# Side-chain mutations in a minibinder against a DUF7793 protein

## The covered surface

The binder covered a largely helical patch on a DUF7793 domain-containing protein from Flavobacteriaceae. The patch comprised a helical face rich in aliphatic side chains, neighbouring loops and a rim of basic residues.

Target sequence: MPETVKSNNAIIFGRAKFQIANGILHCEFFNMEMYHSLRAERAQTYIEAIKTLCQGKPTPFIIDIRNAKGTYTIEAAKLFADSPDLKFIRIAEAYILNSTAMKLLIGAYKRIYEPTTPFILVNDLEQAITYCLEAKKMYDTDN

Starting binder, an 81-residue minibinder: MEEEFEDLIDLLQNGDEDEAERKVEKFVDDALSQDKKEKKIYLKLIEKMIDYYDENKEEFEDDDDIRIFFAILEYLRDKLR

Predicted starting complex, target first:
């Protein structure tokens, strides 16, 4: 049985947690298996959780991968990049990471598949929150 | 071409992490900015690199940066095809 836990502001899976707090979507990934790849069917499940939590509102994302070592399959990367469900919801991304390998992975993902959403790479939550609040402020000014 | 690949691998294994990051990012940017003719040259290089990795995996055992670099090459191959 999948260990999915749902509440009004959070959905928790075995390898990921998604939570809305203060207008920011917090995505935390826990895949420590270095040869494991996030597959498309799981990616679609996560996209549905994000859609549910964000309720169609433009939202900055924090993506915490400090406890992740895996990769995306090509199909999963394309789903996250091209999802019509995320296109108008995902207004900015702050990636929290602490390794060169993860910097390389995210940098390549952004360059190859998803170059349009503004993003930053940081190493702590406070910096991620600061970026997301400023990104929301700028978004609201322009819209 | 093969020399650039060997230099990147050496840098990822033994070199400065910030320089390795910059060089990988430049390699990705260069691959994505090519016109149709140059794309085919880059794609051929990338396919050779992936084949080399697959044939020599024991030389790269458990190096996170190398593993991710080759995942990036697979993404580039997909994008350029």
């Amino acid at each position: 049985m999948p260990e999915t836990v749902k509440s009004n502001n959070a959905i928790i899976f075995g390898r990921a947690k998604f939570q809305i707090a203060n207008g920011i979507l917090h995505c935390e990934f826990f895949n420590m298996e270095m040869y494991h790849s996030l597959r498309a069917e799981r990616a679609q499940t996560y996209i549905e959780a994000i859609k549910t939590l964000c309720q169609g509102k433009p939202t900055p994302f924090i993506i915490d991968i400090r406890n992740a070592k895996g990769t995306y399959t090509i199909e999963a990367a394309k789903l996250f990049a091209d999802s019509p469900d995320l296109k108008f919801i995902r207004i900015a991304e702050a990636y929290i990471l602490n390794s060169t390998a993860m910097k390389l992975l995210i940098g390549a993902y952004k360059r190859i598949y998803e170059p349009t959403t503004p993003f930053i790479l940081v190493n702590d939550l406070e910096q991620a929150i600061t970026y997301c609040l400023e990104a929301k402020k700028m978004y609201d000014t322009d819209n | 071409m093969e020399e650039e690949f060997e230099d990147l691998i050496d840098l990822l294994q033994n070199g400065d992490e910030d320089e390795a990051e910059r060089k990988v990012e430049k390699f990705v940017d260069d691959a994505l900015s090519q016109d149709k003719k140059e794309k085919k040259i880059y794609l051929k290089l990338i396919e050779k690199m992936i084949d080399y990795y697959d044939e020599n995996k024991e030389e790269f055992e458990d190096d996170d940066d190398i593993r991710i670099f080759f995942a990036i090459l697979e993404y580039l191959r997909d994008k350029l095809r």

Binder helices 2 and 4 lay against the target helix running from Thr100 to Tyr113. Helix 4 and the preceding loop also reached target Met34, Tyr35 and the stretch from Lys69 to Lys78. All structures and binding changes were computed, and none was measured in the laboratory. In each round, a script mutated the best design so far, termed the template, and the variant was compared with it.

## Helix 2 and the target loops

Round 1 examined D29Y, at a binder aspartate that formed a salt bridge with target Arg111. Predicted binding was diminished, and the mutation was not kept. Tyr29 packed against Arg111 without pairing with its charge, and binder Glu25 also lost its salt bridge and packing there. The ring may have cost more by disturbing this neighbour than by replacing the aspartate.

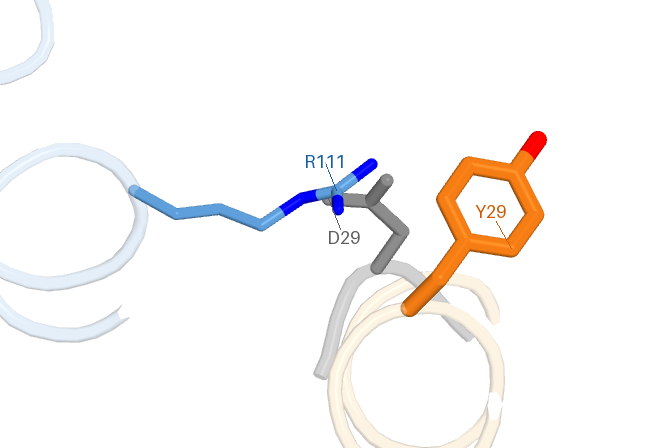
D29Y beside target Arg111, with the old side chain in gray, the new one in orange and target residues in blue. Only one of the repeated predictions is pictured each time, with dashes for its possible hydrogen bonds; only those that persist from model to model count as bonds in the text.

Round 2 combined E17D and E21K. Binder Glu17 had hydrogen-bonded to and rested on target Thr100, while Glu21 lay against target Lys103 and Leu104. The pair probably left the binder binding far less tightly, and was discarded. No reliable bound arrangement was predicted. Repulsion between Lys21 and target Lys103 was a plausible cause, although this round did not separate the mutations.

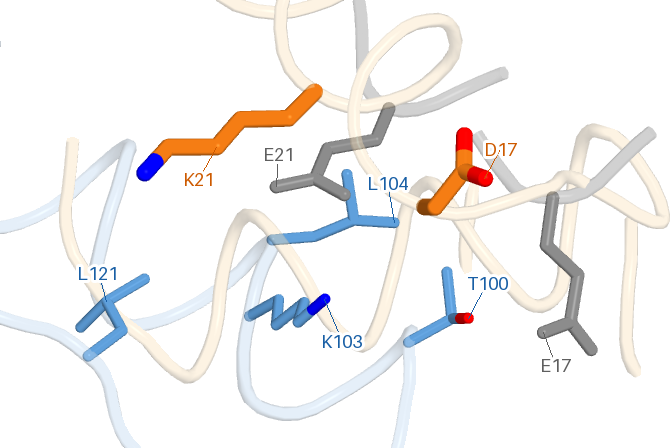
E21K and E17D laid onto the template's pose, with target Thr100, Lys103 and Leu104.

Round 3 introduced L32D and R67V. Binder Leu32 had packed against target Arg111 and Ile112. Binder Arg67 had hydrogen-bonded to the backbone of target Met34 and Lys69 and leaned on Met34 and Tyr35. So mutated, the binder was expected to bind much less strongly, and the template stood. The variant could not be placed with confidence. Either change could have been responsible, since aspartate put a charge at a nonpolar contact and valine lacked arginine's reach and side-chain donors.

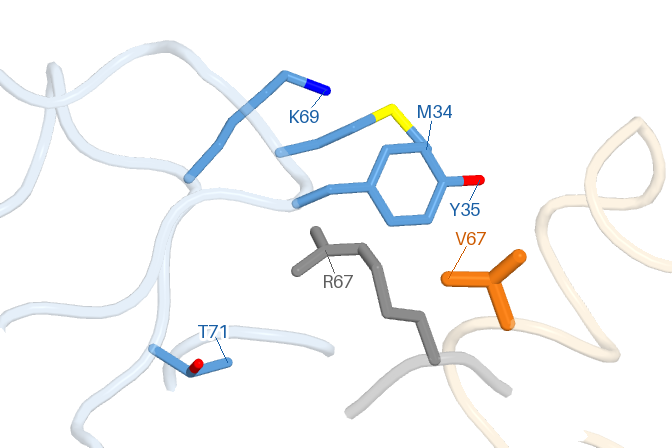
R67V laid onto the template's pose, with target Met34, Tyr35 and Lys69.

Round 4 paired V24L with L32F, at binder residues touching target Leu104 and target Arg111 and Ile112, respectively. The binder bearing both greatly underperformed the template in prediction and was dropped. Leu24 still met Leu104, but Phe32 retained only Ile112. Binder Val28 lost Ile112, and binder Asp78 lost its hydrogen bond to target Tyr113. Added bulk at either position may have shifted helix 2 out of a close fit.

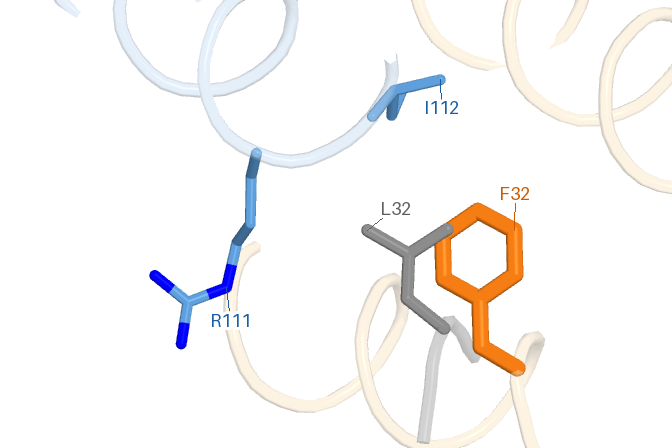
L32F beside target Arg111 and Ile112.

## Around target Leu104 and Ile112

Round 5 made I68M in helix 4, where the isoleucine sat among target Ala101, Leu104 and Leu105. The model indicated a severely weakened interface, so isoleucine was retained. No dependable complex emerged from which to read contacts. As methionine is also nonpolar, the site seemed to select for shape, preferring a compact, β-branched side chain to a long, flexible one.

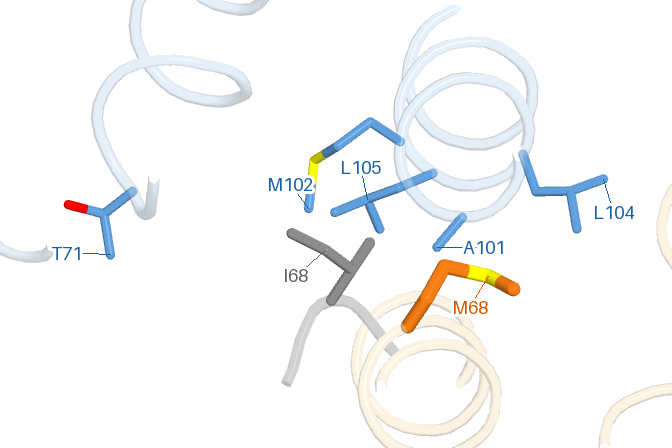
I68M among target Ala101, Leu104 and Leu105.

Round 6 turned to E25Y. Binder Glu25 had packed against target Arg111 and formed a salt bridge with it. Once the mutation was made, the predicted interaction was strengthened, and the variant became the template. Tyr25 hydrogen-bonded to the backbone of target Lys103 and lay across Leu104, Gly107 and Arg111. Glycine leaves a shallow opening on a helix surface, and covering it with a ring anchored by its hydroxyl probably outweighed the lost charge pair.

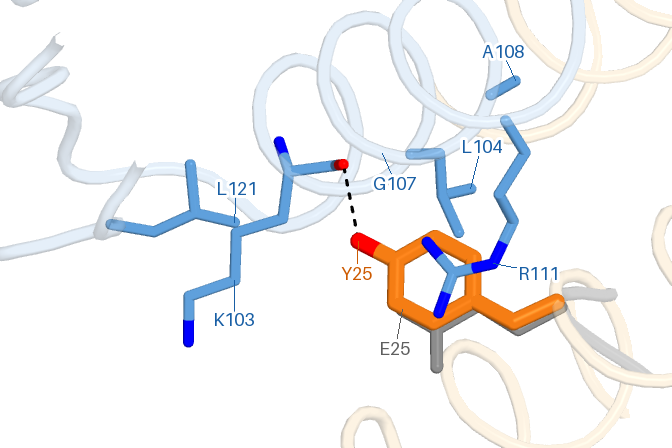
E25Y with target Lys103, Leu104, Gly107 and Arg111.

Round 7 examined E17D alone, shortening the binder residue that contacted target Thr100. Computed binding was essentially unaffected, and the template was kept. Asp17 preserved both the hydrogen bond and the packing, so either acid apparently reached the threonine. This pointed to E21K as the likelier problem in round 2, although the template had since changed.

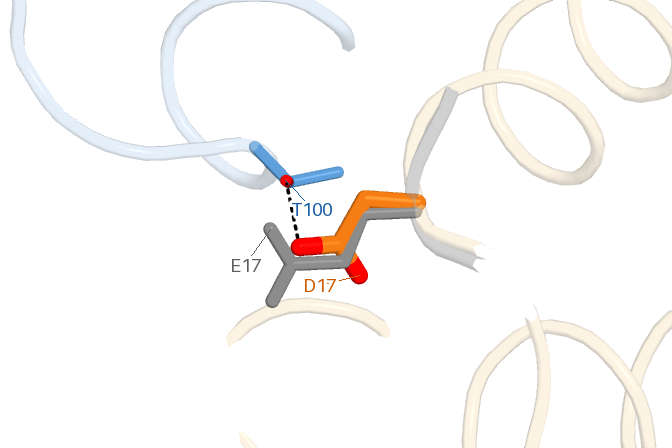
E17D beside target Thr100.

Round 8 applied K79A near the end of helix 4, where the lysine rested on target Ile112. The mutation probably left the binder binding about as tightly, and was not adopted. Ala79 only grazed Ile112, while binder Tyr75 gained contact with target Tyr72. Binder Leu32 lost Arg111, and the hydrogen bond from binder Asp78 to target Tyr113 disappeared. Neither these lost contacts nor the lysine side chain seemed essential.

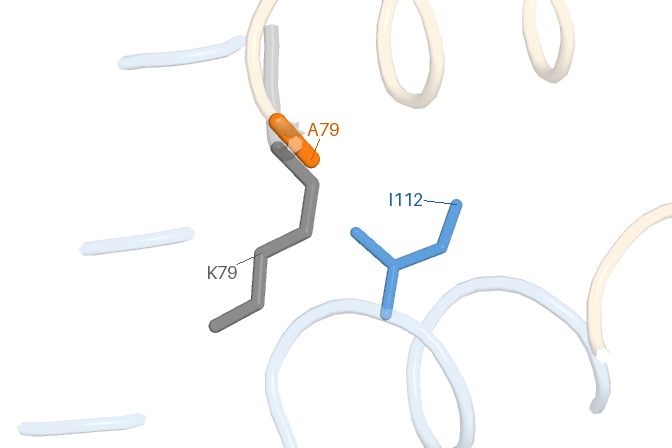
K79A beside target Ile112.

Round 9 introduced L12G in binder helix 1, at a leucine in only marginal contact with target Leu104. With this mutation the binder was expected to bind far less strongly, and Leu12 stayed. Gly12 made no stable target contact. Binder Asp65 lost its hold on target Thr100 and Ala101, and binder Ile68 lost Leu104. New contacts from binder Glu21 to target Lys103 and binder Ile72 to target Leu105 did not compensate. Leu12 probably braced the binding helices, a role that glycine, lacking a side chain and poor at forming helices, could not fill.

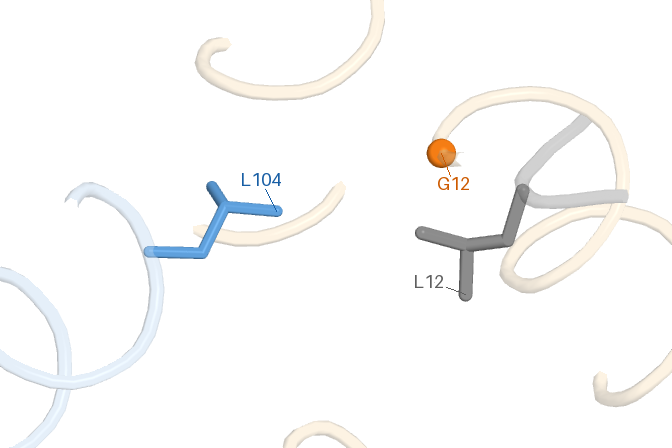
L12G near target Leu104.

Round 10 made I72V, trimming a binder residue that packed on target Leu104 and Ala108. The binder bearing it performed like the template in prediction and did not replace it. Val72 kept Ala108 but no longer reached Leu104. Other binder residues also covered that leucine, which may have made the contact dispensable.

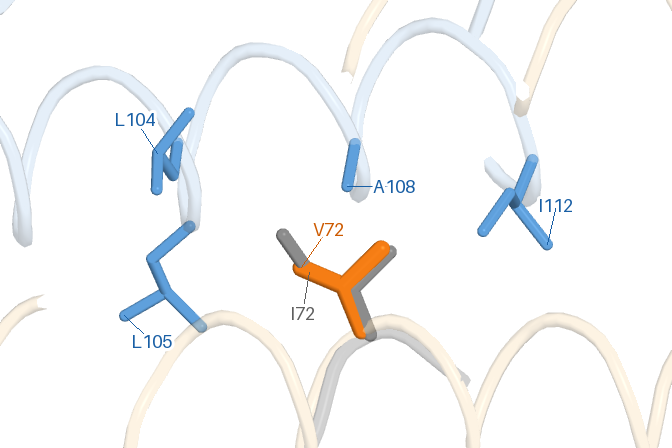
I72V with target Leu104 and Ala108.

## Helix 4 and its neighbours

Round 11 combined L32E with A71M. Binder Leu32 lay against target Arg111 and Ile112, whereas binder Ala71 scarcely reached target Thr71. According to the model, the pair weakened the interface, and it was set aside. Glu32 touched Ile112 but lost Arg111, forming no salt bridge with it. Met71 packed on Thr71, and binder Lys79 gained a hydrogen bond to the backbone of Ile112. A carboxylate beside isoleucine was a possible liability, but the effect of the methionine was not separated from it.

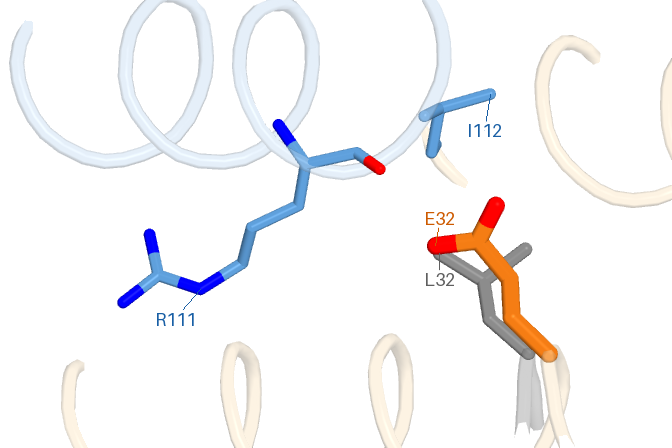
L32E beside target Arg111 and Ile112.

Round 12 introduced I68F and K79Y. In this template, binder Ile68 contacted target Ala101, Met102, Leu104 and Leu105, and binder Lys79 contacted Ile112. Once both mutations were made, the modelled interaction was badly undermined, and neither was carried forward. Phe68 gained target Thr71 but lost Leu104, while Tyr79 stayed on Ile112. Binder Asp65 lost target Thr100, and the Glu21 and Ile72 contacts gained in round 9 reappeared. Given round 5, poor fit at position 68 was the likelier cause, though Tyr79 could not be excluded.

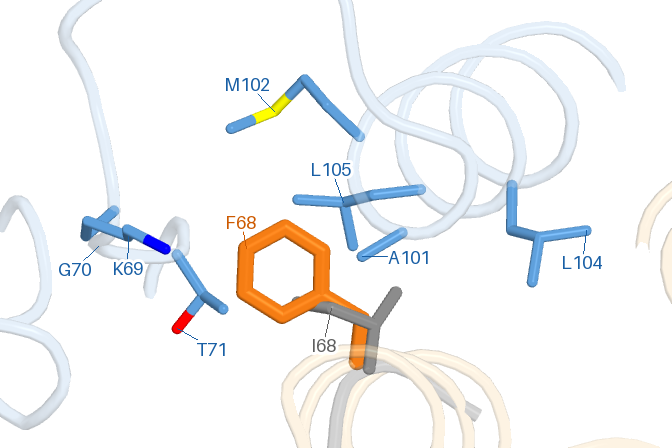
I68F with target Thr71, Ala101, Met102, Leu104 and Leu105.

Round 13 examined Y75R. Binder Tyr75 had hydrogen-bonded to the backbone of target Tyr72 and packed among target Ile74, Leu105, Ile112 and Tyr113. Predicted binding was sharply diminished, and the template was unchanged. Arg75 kept the backbone hydrogen bond and the Tyr113 contact but lost the aliphatic partners, and binder Asp78 no longer bonded to Tyr113. The pocket evidently needed a broad nonpolar surface, which a slender, charged side chain did not supply.

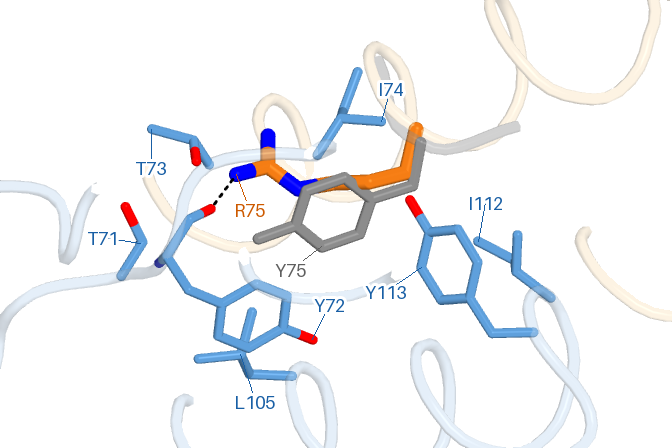
Y75R with target Tyr72, Ile74, Leu105, Ile112 and Tyr113.

Round 14 applied I68V to the binder residue lying among target Ala101, Met102, Leu104 and Leu105. This probably left the binder binding just as tightly, and isoleucine remained in the template. Val68 gave up only Met102. Unlike methionine and phenylalanine, valine shares isoleucine's β-branching, which supported the idea that compact shape mattered here.

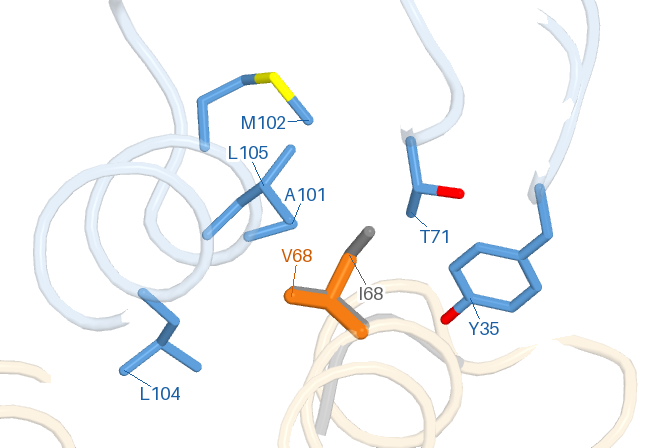
I68V with target Ala101, Met102, Leu104 and Leu105.

Round 15 made L76F, at a binder leucine packed against target Ile112. The mutated binder was expected to bind much less strongly and was not retained. Phe76 still touched Ile112, but binder Val28 lost that contact, as it had in round 4. The ring may have crowded the junction of helices 2 and 4, although so small a change in contacts did not fully explain so large an effect.

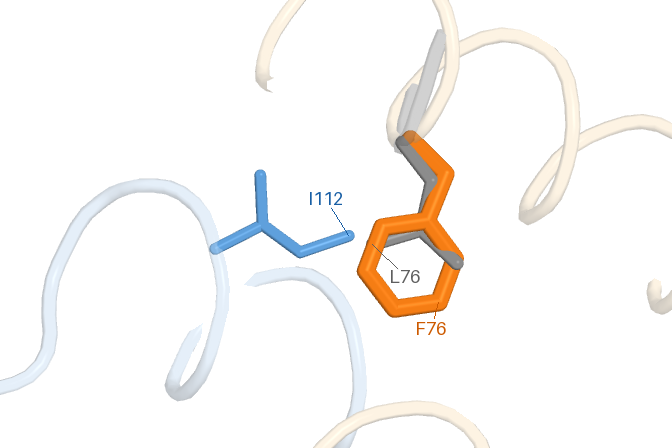
L76F beside target Ile112.

Round 16 paired D29K with A71V. Binder Asp29 held a salt bridge to target Arg111, and binder Ala71 lay just within reach of target Thr71. The binder bearing both was predicted to perform like the template, which was kept. Lys29 had no persistent target contact, Val71 packed on Thr71, and binder Leu32 lost Arg111. Either the salt bridge contributed little with Tyr25 in place, or the valine offset its loss.

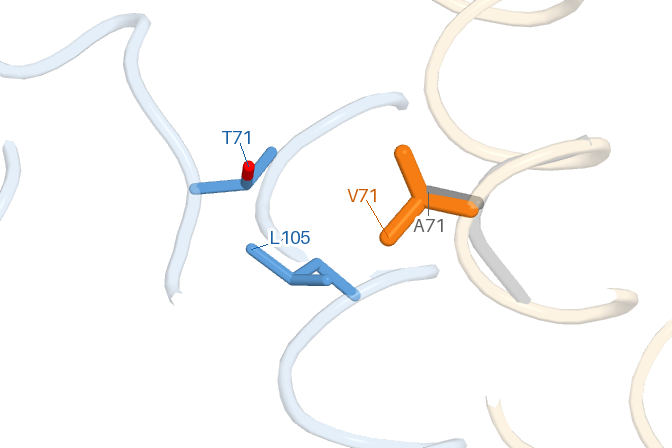
A71V with target Thr71 and Leu105.

Round 17 introduced K79S at the binder lysine resting on target Ile112. The model left the interface about as strong as before, and the mutation was not taken up. Ser79 made only slight contact with Ile112. As with alanine, a small side chain appeared sufficient at this edge position.

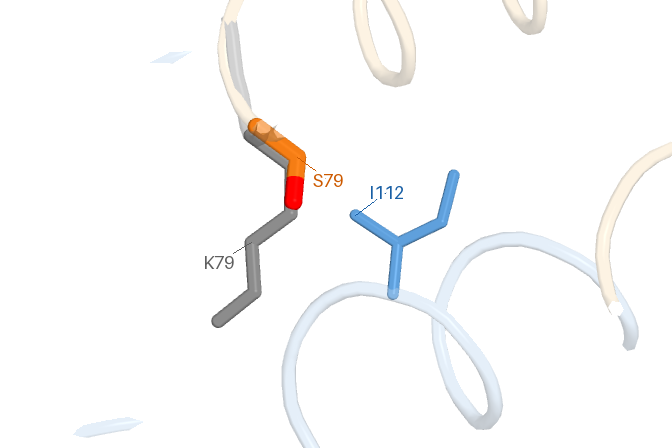
K79S beside target Ile112.

Round 18 combined E21V and Y75W. Binder Glu21 lay against target Lys103 and Leu104, while binder Tyr75 bonded to the target Tyr72 backbone and packed among Ile74, Leu105, Ile112 and Tyr113. Once both were made, the predicted interaction was strengthened, and the variant became the template. Val21 kept the same partners. Trp75 preserved the tyrosine's contacts, added packing on target Tyr72, Ala108 and Tyr109, and made a backbone hydrogen bond with Tyr113. Binder Tyr25 traded packing on Leu104 for Lys103, and binder Ile68 lost Met102. The larger indole probably filled the pocket better, but valine may also have suited Leu104, and neither mutation was tested alone.

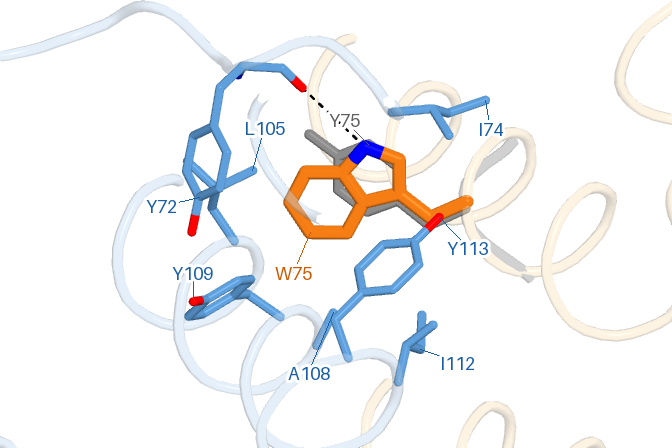
Y75W with target Tyr72, Ile74, Leu105, Ala108, Tyr109, Ile112 and Tyr113.

## The whole interface

The best design overall carried E21V, E25Y and Y75W. Its interface was modelled with confidence, and it was predicted to bind far better than the starting binder.

Final binder: MEEEFEDLIDLLQNGDEDEAVRKVYKFVDDALSQDKKEKKIYLKLIEKMIDYYDENKEEFEDDDDIRIFFAILEWLRDKLR

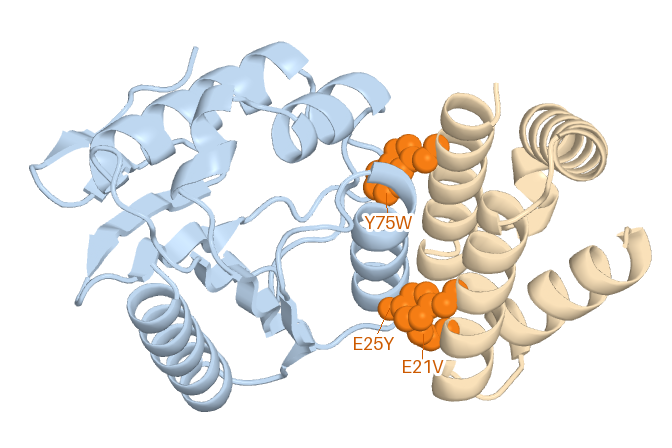
The final complex, with the target in pale blue, the binder in pale orange and side chains differing from the start as orange spheres.

The predictions favored aromatic residues at two binder positions: tyrosine at 25, covering target Gly107 and bonding to the Lys103 backbone, and tyrosine or tryptophan at 75, in the pocket lined by target Ile74, Leu105, Ile112 and Tyr113. The best design had tryptophan there, together with valine at 21. Around these, the predictions favored a close aliphatic fit, with isoleucine or valine at binder positions 68 and 72, leucine at 76 and a supporting leucine at 12. Binder Val24, Leu32 and Arg67 seemed worth retaining, although they were changed only in pairs of mutations.

The rim was more permissive, accepting either acid at binder position 17 and small residues at 79, and the salt bridges to target Arg111 appeared replaceable. The predictions disfavored arginine at 75, methionine at 68, phenylalanine at 76, tyrosine at 29 and glycine at 12. Paired mutations also cautioned against phenylalanine at 68, acids or extra bulk at 32, and a positive charge at 21 facing target Lys103.